Side-chain swaps in a nanobody against citrate lyase acyl carrier protein

Our target was the citrate lyase acyl carrier protein from Sporomusaceae: MVLQTTAQAGTLESSDVMITVSPLPAGSGVEMELTSVVMKQYGEQIRSLMLEMLQEAQLTDVKLLVNDRGALECTLRARLTTALRRSCDEA

The binder began as this nanobody, numbered sequentially along its chain: QVQLVESGGGLVQPGRSLRLSCAASGYSGSILYMAWYRQAPGKQRELVASILENGRTLYADSVKGRFTISRDNGKNTVYLQMNSLKPEDTAVYYCNVEYPGYWGQGTQVTVSS

Predicted complex (target, then binder):
Amino acid sequence: MVLQTTAQAGTLESSDVMITVSPLPAGSGVEMELTSVVMKQYGEQIRSLMLEMLQEAQLTDVKLLVNDRGALECTLRARLTTALRRSCDEA
Amino acid sequence: QVQLVESGGGLVQPGRSLRLSCAASGYSGSILYMAWYRQAPGKQRELVASILENGRTLYADSVKGRFTISRDNGKNTVYLQMNSLKPEDTAVYYCNVEYPGYWGQGTQVTVSS
């Protein structure tokens, strides 16, 4: 998977998540910023899921901005999948 | 403040082995992603391997089967076992975590004659 541009998926509505994916210059590593209404209780689980999905996609040198409004795991997966697809498809 | 300290580099002959270590400190919480990057002279820094807290790993194709990444979750330390070293593995090796802007000085690995 090769990211082409910054892309976004989701909303800031209750029980949703807004995810922004940006390609970074080669050698920049993985960067992630998480904001969540459930940060104390689920922050590490959300971060772990995002990082696992990036590794499964074999992505390096990427920035994620994740603004979670209480999304279920299935919603988190769906929004990241869509954001990644959009980042690959936009020219 | 987060600090990353790489160690274990050196000069070795082709076919030999080295083991790199990286200790992360100053981190308030679990480090969920740790990785090794390398930069050869005149080239861009590239991923070598990454490992998650749950043990899942990813390797660059050029090192698959020769390098093994591992971590000690209790110490926030990542290791890179490098076997069957080749001259093209010559580079400065850096460790990386999922936070922006934190890179150590790196450790030099030189594979020659």
């Amino acid at each position: 998977m090769v990211l082409q541009t910054t892309a976004q998926a989701g909303t800031l509505e209750s029980s949703d998540v807004m995810i922004t994916v940006s390609p970074l210059p080669a050698g920049s590593g993985v960067e992630m910023e998480l904001t969540s209404v459930v940060m104390k209780q689920y922050g590490e689980q959300i971060r772990s899921l995002m990082l696992e999905m990036l590794q499964e996609a074999q992505l390096t040198d990427v920035k994620l901005l994740v603004n979670d409004r209480g999304a279920l795991e299935c919603t988190l997966r769906a929004r990241l999948t869509t954001a990644l697809r959009r980042s690959c498809d936009e020219a | 403040q987060v600090q990353l300290v790489e160690s274990g580099g050196g000069l070795v002959q082709p076919g030999r082995s080295l083991r790199l270590s990286c200790a992360a400190s100053g981190y308030s919480g679990s480090i969920l992603y740790m990785a090794w990057y390398r930069q050869a002279p005149g080239k861009q820094r590239e991923l070598v391997a990454s490992i998650l807290e749950n043990g899942r790993t990813l390797y660059a194709d050029s090192v698959k089967g020769r390098f093994t990444i591992s971590r000690d979750n209790g110490k926030n330390t990542v290791y890179l076992q490098m076997n069957s070293l080749k001259p093209e593995d010559t580079a400065v090796y850096y460790c990386n975590v999922e936070y922006p802007g934190y890179w150590g000085q790196g450790t030099q690995v030189t594979v020659s004659s």

Nothing was measured in a lab, so every structure here was computed and every effect was judged from a predicted interface.

The first candidate combined Leu52→Phe in the binder's CDR2 with Asn96→Thr in CDR3. Leu52 lay against Leu51, Glu52 and Gln55 on a target helix, while Asn96 only grazed the target's Gly29 and Val30. With these swaps, the binder was predicted to bind far less avidly than the starting design, our reference. No reliable bound structure emerged. Perhaps the ring crowded the helix, although either swap could have been responsible.

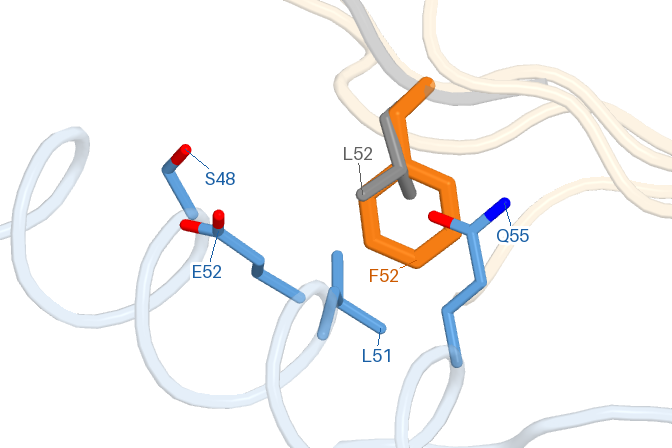
Leu52→Phe, with the old side chain in gray, the new one in orange, and the target's Ser48, Leu51, Glu52 and Gln55 in blue. Dashes in these pictures mark polar contacts in a single prediction; the text goes by what most predictions agree on, which may be fewer bonds.

Next came Leu58→Val, at a CDR2 position that rested on the target's Gln55 and Gln58. After this swap, the predicted affinity was much lower, and the binder could not be placed with confidence. Valine is also hydrophobic, but it is a carbon shorter and may have fallen short of those glutamines.

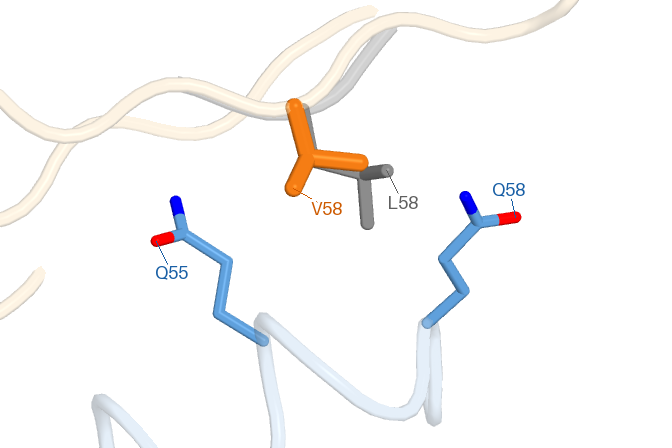
Leu58→Val beside the target's Gln55 and Gln58.

Over in CDR3, Pro100→Val replaced a proline that sat against Glu31 on a target strand. Introducing it lowered the expected affinity and left the binding geometry uncertain. Valine branches right next to the backbone, which may have been awkward at this point in the loop.

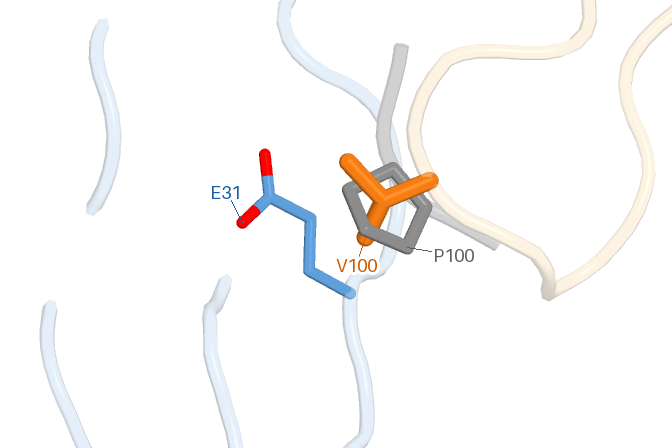
Pro100→Val near the target's Glu31.

The next candidate paired Arg56→Asn in CDR2 with Glu98→Asp in CDR3. Arg56 leaned on the target's Gln55 and Glu56, with a backbone hydrogen bond to the first and a salt bridge to the second. Glu98 formed a salt bridge with the target's Arg47, touched its Leu51, and bonded backbone to backbone with its Met32. With both swaps, the binder was expected to hold the target far more weakly, and no convincing complex appeared. Shortening two salt-bridging residues could have been costly at either site.

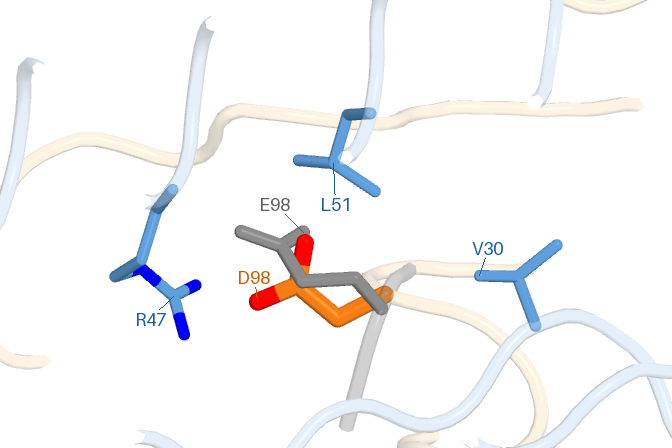
Glu98→Asp, laid onto the earlier design's pose, with the target's Val30, Arg47 and Leu51.

Then came Leu32→Thr with Leu58→Phe. Leu32, in CDR1, nestled among Glu44, Arg47, Ser48 and Leu51 of the target helix, and Leu58 met the target's Gln55 and Gln58. After these swaps, the computed affinity fell sharply, with no dependable pose to inspect. Threonine may have offered too little hydrophobic surface, or phenylalanine too much bulk.

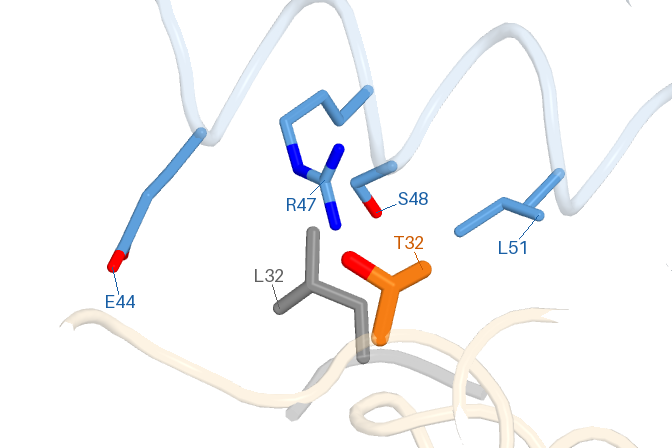
Leu32→Thr, laid onto the earlier design's pose, among the target's Glu44, Arg47, Ser48 and Leu51.

Pro100→His returned to the proline beside the target's Glu31. Introducing it kept the predicted affinity about the same, so the reference stayed. The histidine lay against the target's Glu33, farther along the strand, apparently trading one contact for another of similar worth.

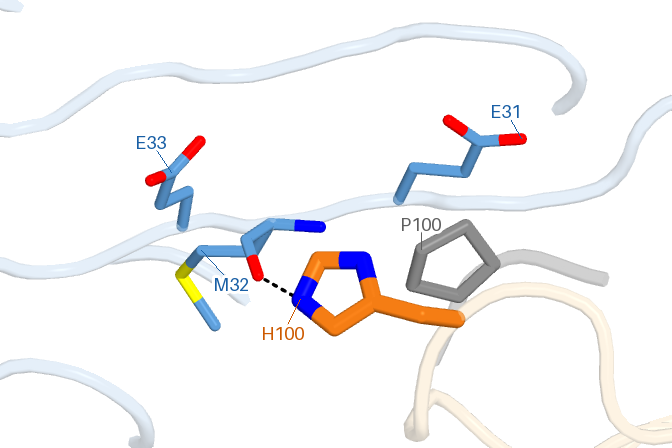
Pro100→His with the target's Glu31, Met32 and Glu33.

Thr57→Val changed a CDR2 residue that only brushed the target's Gln55. With this swap, the binder was predicted to bind much as before, and the change was not kept. Valine made the same glancing contact. The two side chains have similar shapes, and threonine's hydroxyl was probably doing little for the interface.

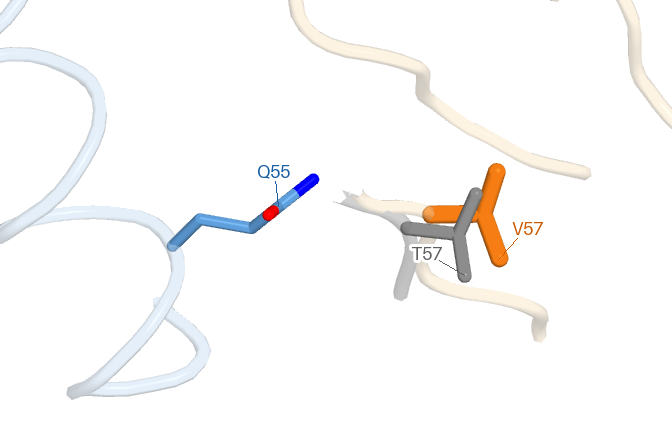
Thr57→Val near the target's Gln55.

Another candidate joined Tyr33→Trp to Pro100→Tyr. Tyr33, in CDR1, touched both Val30 on the target strand and Leu51 on the target helix, while Pro100 met the target's Glu31. After the two swaps, the modelled affinity was lower, and the binder's placement was unclear. Both replacements were larger, so crowding at either site was plausible.

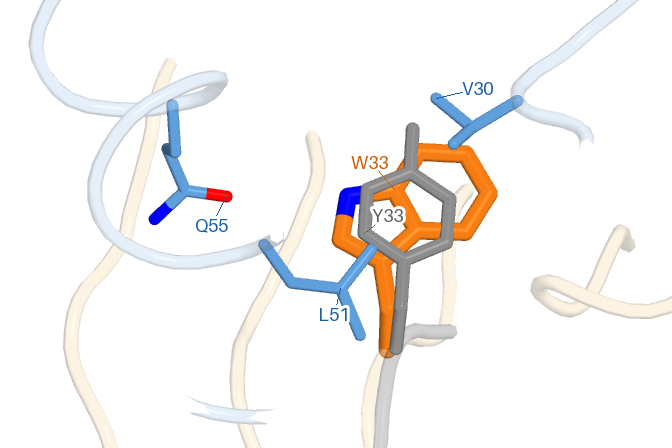
Tyr33→Trp with the target's Val30, Leu51 and Gln55.

Ser30→Asn and Leu32→Pro came together in CDR1. Ser30 hydrogen-bonded to the target's Glu44, and Leu32 covered the helix face from that glutamate to the target's Leu51. Introducing the pair greatly reduced the predicted affinity and gave no trustworthy complex. Proline restricts the backbone and lacks leucine's reach, so it may have distorted the loop, though the asparagine could also have contributed.

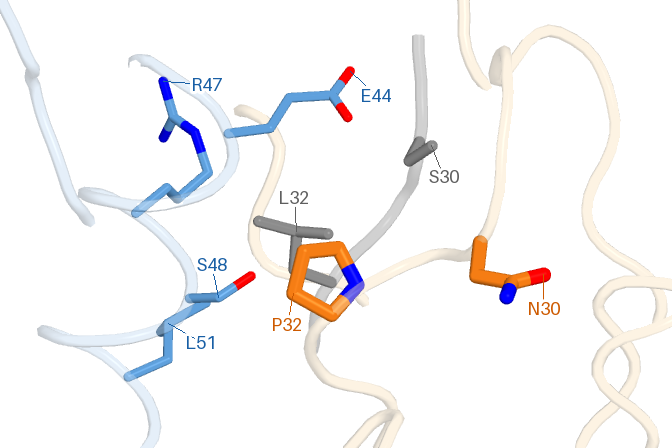
Leu32→Pro and Ser30→Asn with the target's Glu44, Arg47, Ser48 and Leu51.

Glu98→Asp then appeared alone, at the residue that engaged the target's Met32 backbone, Arg47 and Leu51. With this single swap, the binder was expected to bind far less avidly, and its position was unresolved. So this half of the earlier pair was enough for a large predicted loss. The charge was unchanged, which suggested that glutamate's extra carbon was needed to reach the arginine while the backbones stayed paired.

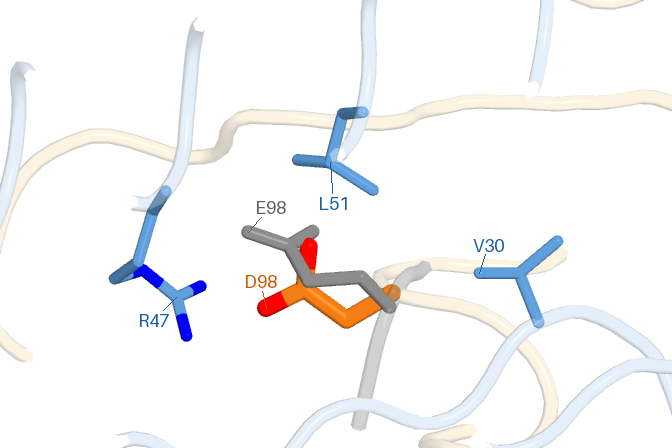
Glu98→Asp, overlaid on the earlier design's pose, beside the target's Val30, Arg47 and Leu51.

Glu53→Arg reversed the charge of a CDR2 residue that had no consistent contact with the target. After this swap, the predicted affinity was higher. The arginine formed a salt bridge with the target's Glu44. That helix carries several glutamates, so a long, positive side chain probably suited it better than another acid. This candidate became the reference.

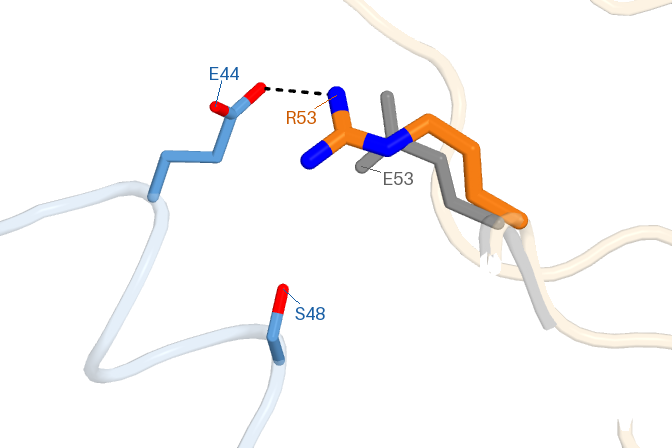
Glu53→Arg with the target's Glu44 and Ser48.

On that background came Tyr99→Trp and Pro100→Tyr in CDR3. Tyr99 had a hydrogen bond to the target's Arg47, and Pro100 still rested on the target's Glu31. Introducing these swaps cut the computed affinity steeply, leaving no credible pose. The lost hydroxyl at position 99 or the bulk of two neighboring rings might have been the cause.

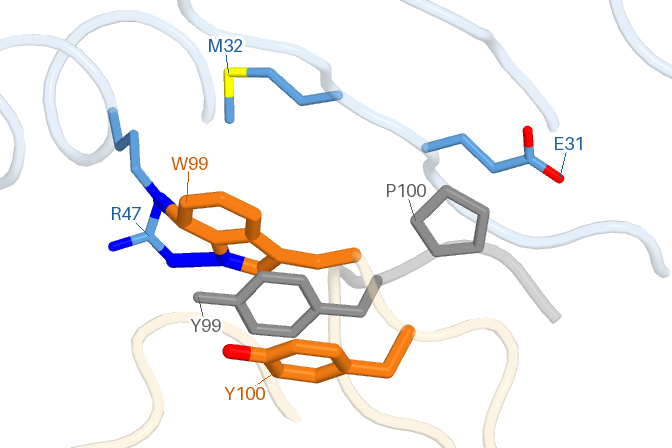
Tyr99→Trp and Pro100→Tyr with the target's Glu31, Met32 and Arg47.

Thr57→Glu and Pro100→Gln altered the light touch on the target's Gln55 and the closer contact with its Glu31, respectively. With these swaps, the binder was predicted to bind less avidly. The new glutamate still only skimmed Gln55, and the new glutamine scarcely reached Glu31. Looser packing may have mattered, as may the added negative charge near an acidic surface.

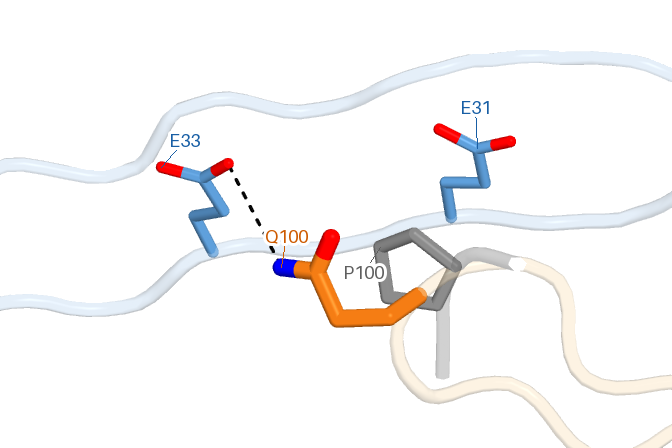
Pro100→Gln near the target's Glu31 and Glu33.

Leu32→Ile moved a branch in the side chain facing the target's Glu44, Arg47, Ser48 and Leu51. After this swap, the predicted affinity was much higher. Isoleucine kept the contacts with Arg47, Ser48 and Leu51 but let go of Glu44. Elsewhere, the binder's Asn96 gained a hydrogen bond to the backbone of the target's Val30, and its framework Trp103 settled against the target's Gly29. A similarly hydrophobic residue of different shape may have seated the whole binder better. The reference now carried both Arg53 and Ile32.

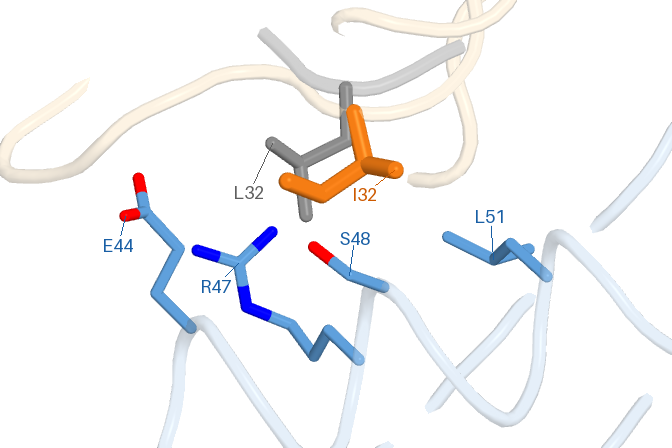
Leu32→Ile among the target's Glu44, Arg47, Ser48 and Leu51.

Pro100→Phe followed, again at the contact with the target's Glu31. Introducing it lowered the modelled affinity. The phenylalanine hardly met Glu31, although the binder's Ser30 gained packing against the target's Glu44. The binder's Arg53 also recovered its salt bridge there, which had not been steady in the new reference. Unlike histidine, this ring apparently found no substitute contact along the strand.

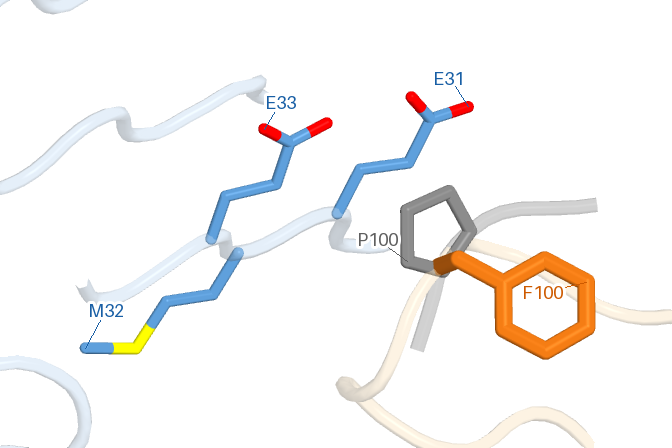
Pro100→Phe with the target's Glu31, Met32 and Glu33.

Leu52→Ser changed the binder leucine lying across the target's Leu51, Glu52 and Gln55. With this swap, the binder was expected to bind far more weakly, and no clear docking arrangement emerged. A small, polar serine probably could not cover the target's leucine and the carbon stems of its neighbors.

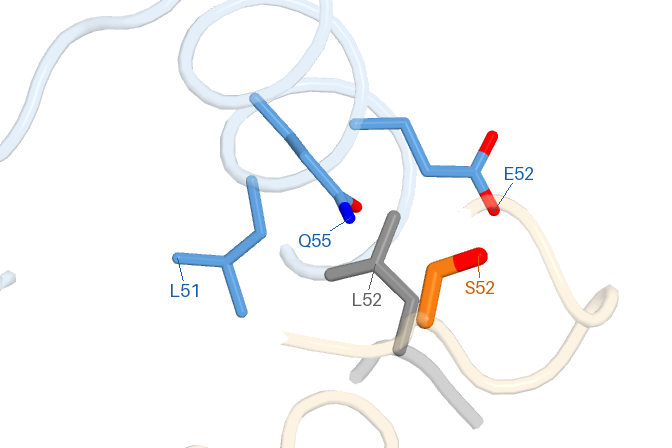
Leu52→Ser beside the target's Leu51, Glu52 and Gln55.

The next candidate combined Arg56→Leu with Tyr99→Met. In this reference, Arg56 touched the target's Gln55 and Glu56 and kept its backbone bond to Gln55, without the earlier salt bridge. Tyr99 only grazed the target's Val30 and Arg47. After these swaps, the computed affinity was higher. Leu56 retained both the backbone bond and the packing on Gln55, Met99 had no lasting contact, and the binder's Arg53 regained its bridge to the target's Glu44. The charge at binder position 56 thus seemed dispensable, but neither swap could be credited alone. Both passed into the reference.

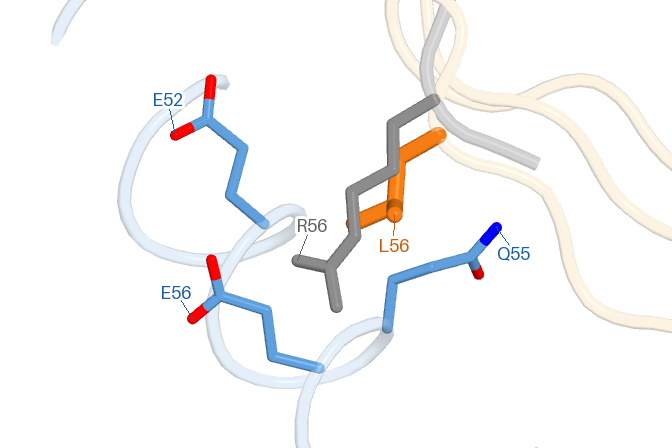
Arg56→Leu with the target's Glu52, Gln55 and Glu56.

Then Tyr33→Gly was paired with Pro100→Ser. Tyr33 spanned the target's Val30 and Leu51, and Pro100 now lay on both its Glu31 and Glu33. Introducing the pair lowered the predicted affinity by a wide margin. Glycine made only faint contact with Leu51, and serine with Val30. The binder's Met99 moved onto the target's Val30 and Met32, bonding backbone to backbone with the former. Meanwhile, hydrogen bonds from the binder's Ser30, Tyr37 and Glu98 to the target's Arg47, Asp61 and Met32, respectively, disappeared. Removing the ring may have let the interface shift, though a more flexible CDR3 could have played a part.

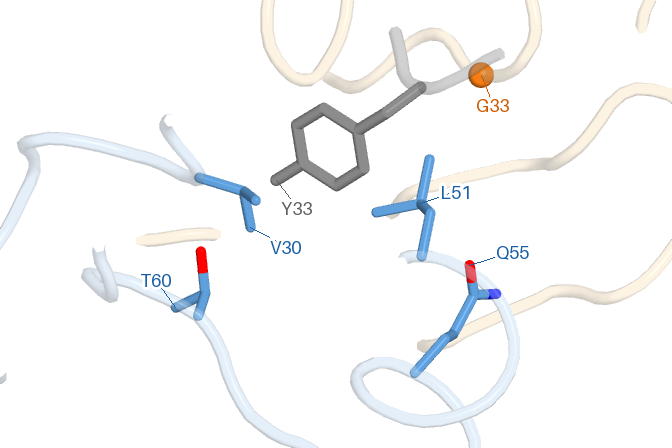
Tyr33→Gly with the target's Val30, Leu51, Gln55 and Thr60.

Asn54→Gly changed a CDR2 residue that hydrogen-bonded to the target's Glu52. With this swap, the binder was predicted to bind about as before, and the reference was retained. Glycine made no regular contact with the target. The bond may have been worth little, as often happens when water can satisfy the same polar groups.

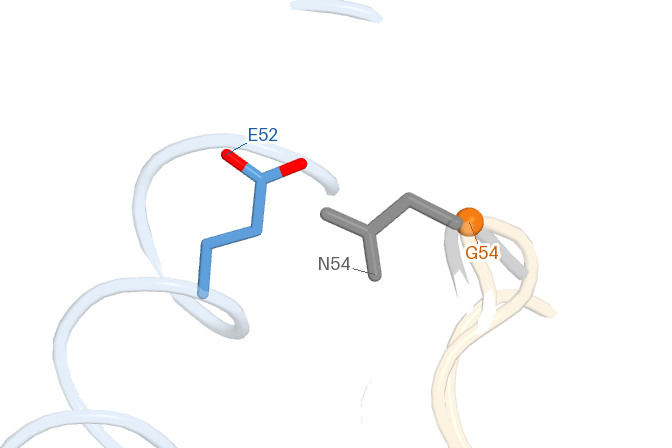
Asn54→Gly near the target's Glu52.

The best design overall therefore carried Leu32→Ile, Glu53→Arg, Arg56→Leu and Tyr99→Met. Its interface was modelled with confidence, and its predicted binding was far stronger than at the start.

Here is its sequence: QVQLVESGGGLVQPGRSLRLSCAASGYSGSIIYMAWYRQAPGKQRELVASILRNGLTLYADSVKGRFTISRDNGKNTVYLQMNSLKPEDTAVYYCNVEMPGYWGQGTQVTVSS

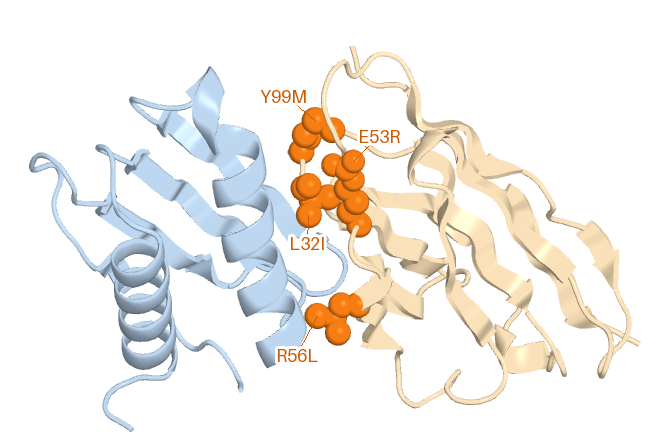
The whole final complex, with the target in pale blue, the binder in pale orange, and side chains that differ from the start as orange spheres.

So what did this target want from a binder? Along its helix, the predictions favored hydrophobic side chains of particular shapes: isoleucine at binder position 32, leucine at 52 and 58, and probably tyrosine at 33, bridging helix and strand. They favored complementary charges with enough reach, the binder's Arg53 facing the target's Glu44 and its Glu98 facing the target's Arg47. Around these, the binder's Ser50 and the backbone of its Leu56 bonded to the target's Gln55. Its framework residues Tyr37, Arg45, Leu47 and Trp103 held the target's loops, though they were never varied.

The predictions tolerated glycine at binder position 54, valine at 57 and histidine at 100. They argued against shortening the binder's Leu52, Leu58 or Glu98, and against valine or phenylalanine in place of its Pro100. On the less certain evidence of paired swaps, they also discouraged threonine or proline at 32, glycine at 33, and bulkier aromatic residues at 33, 52, 58 or 99.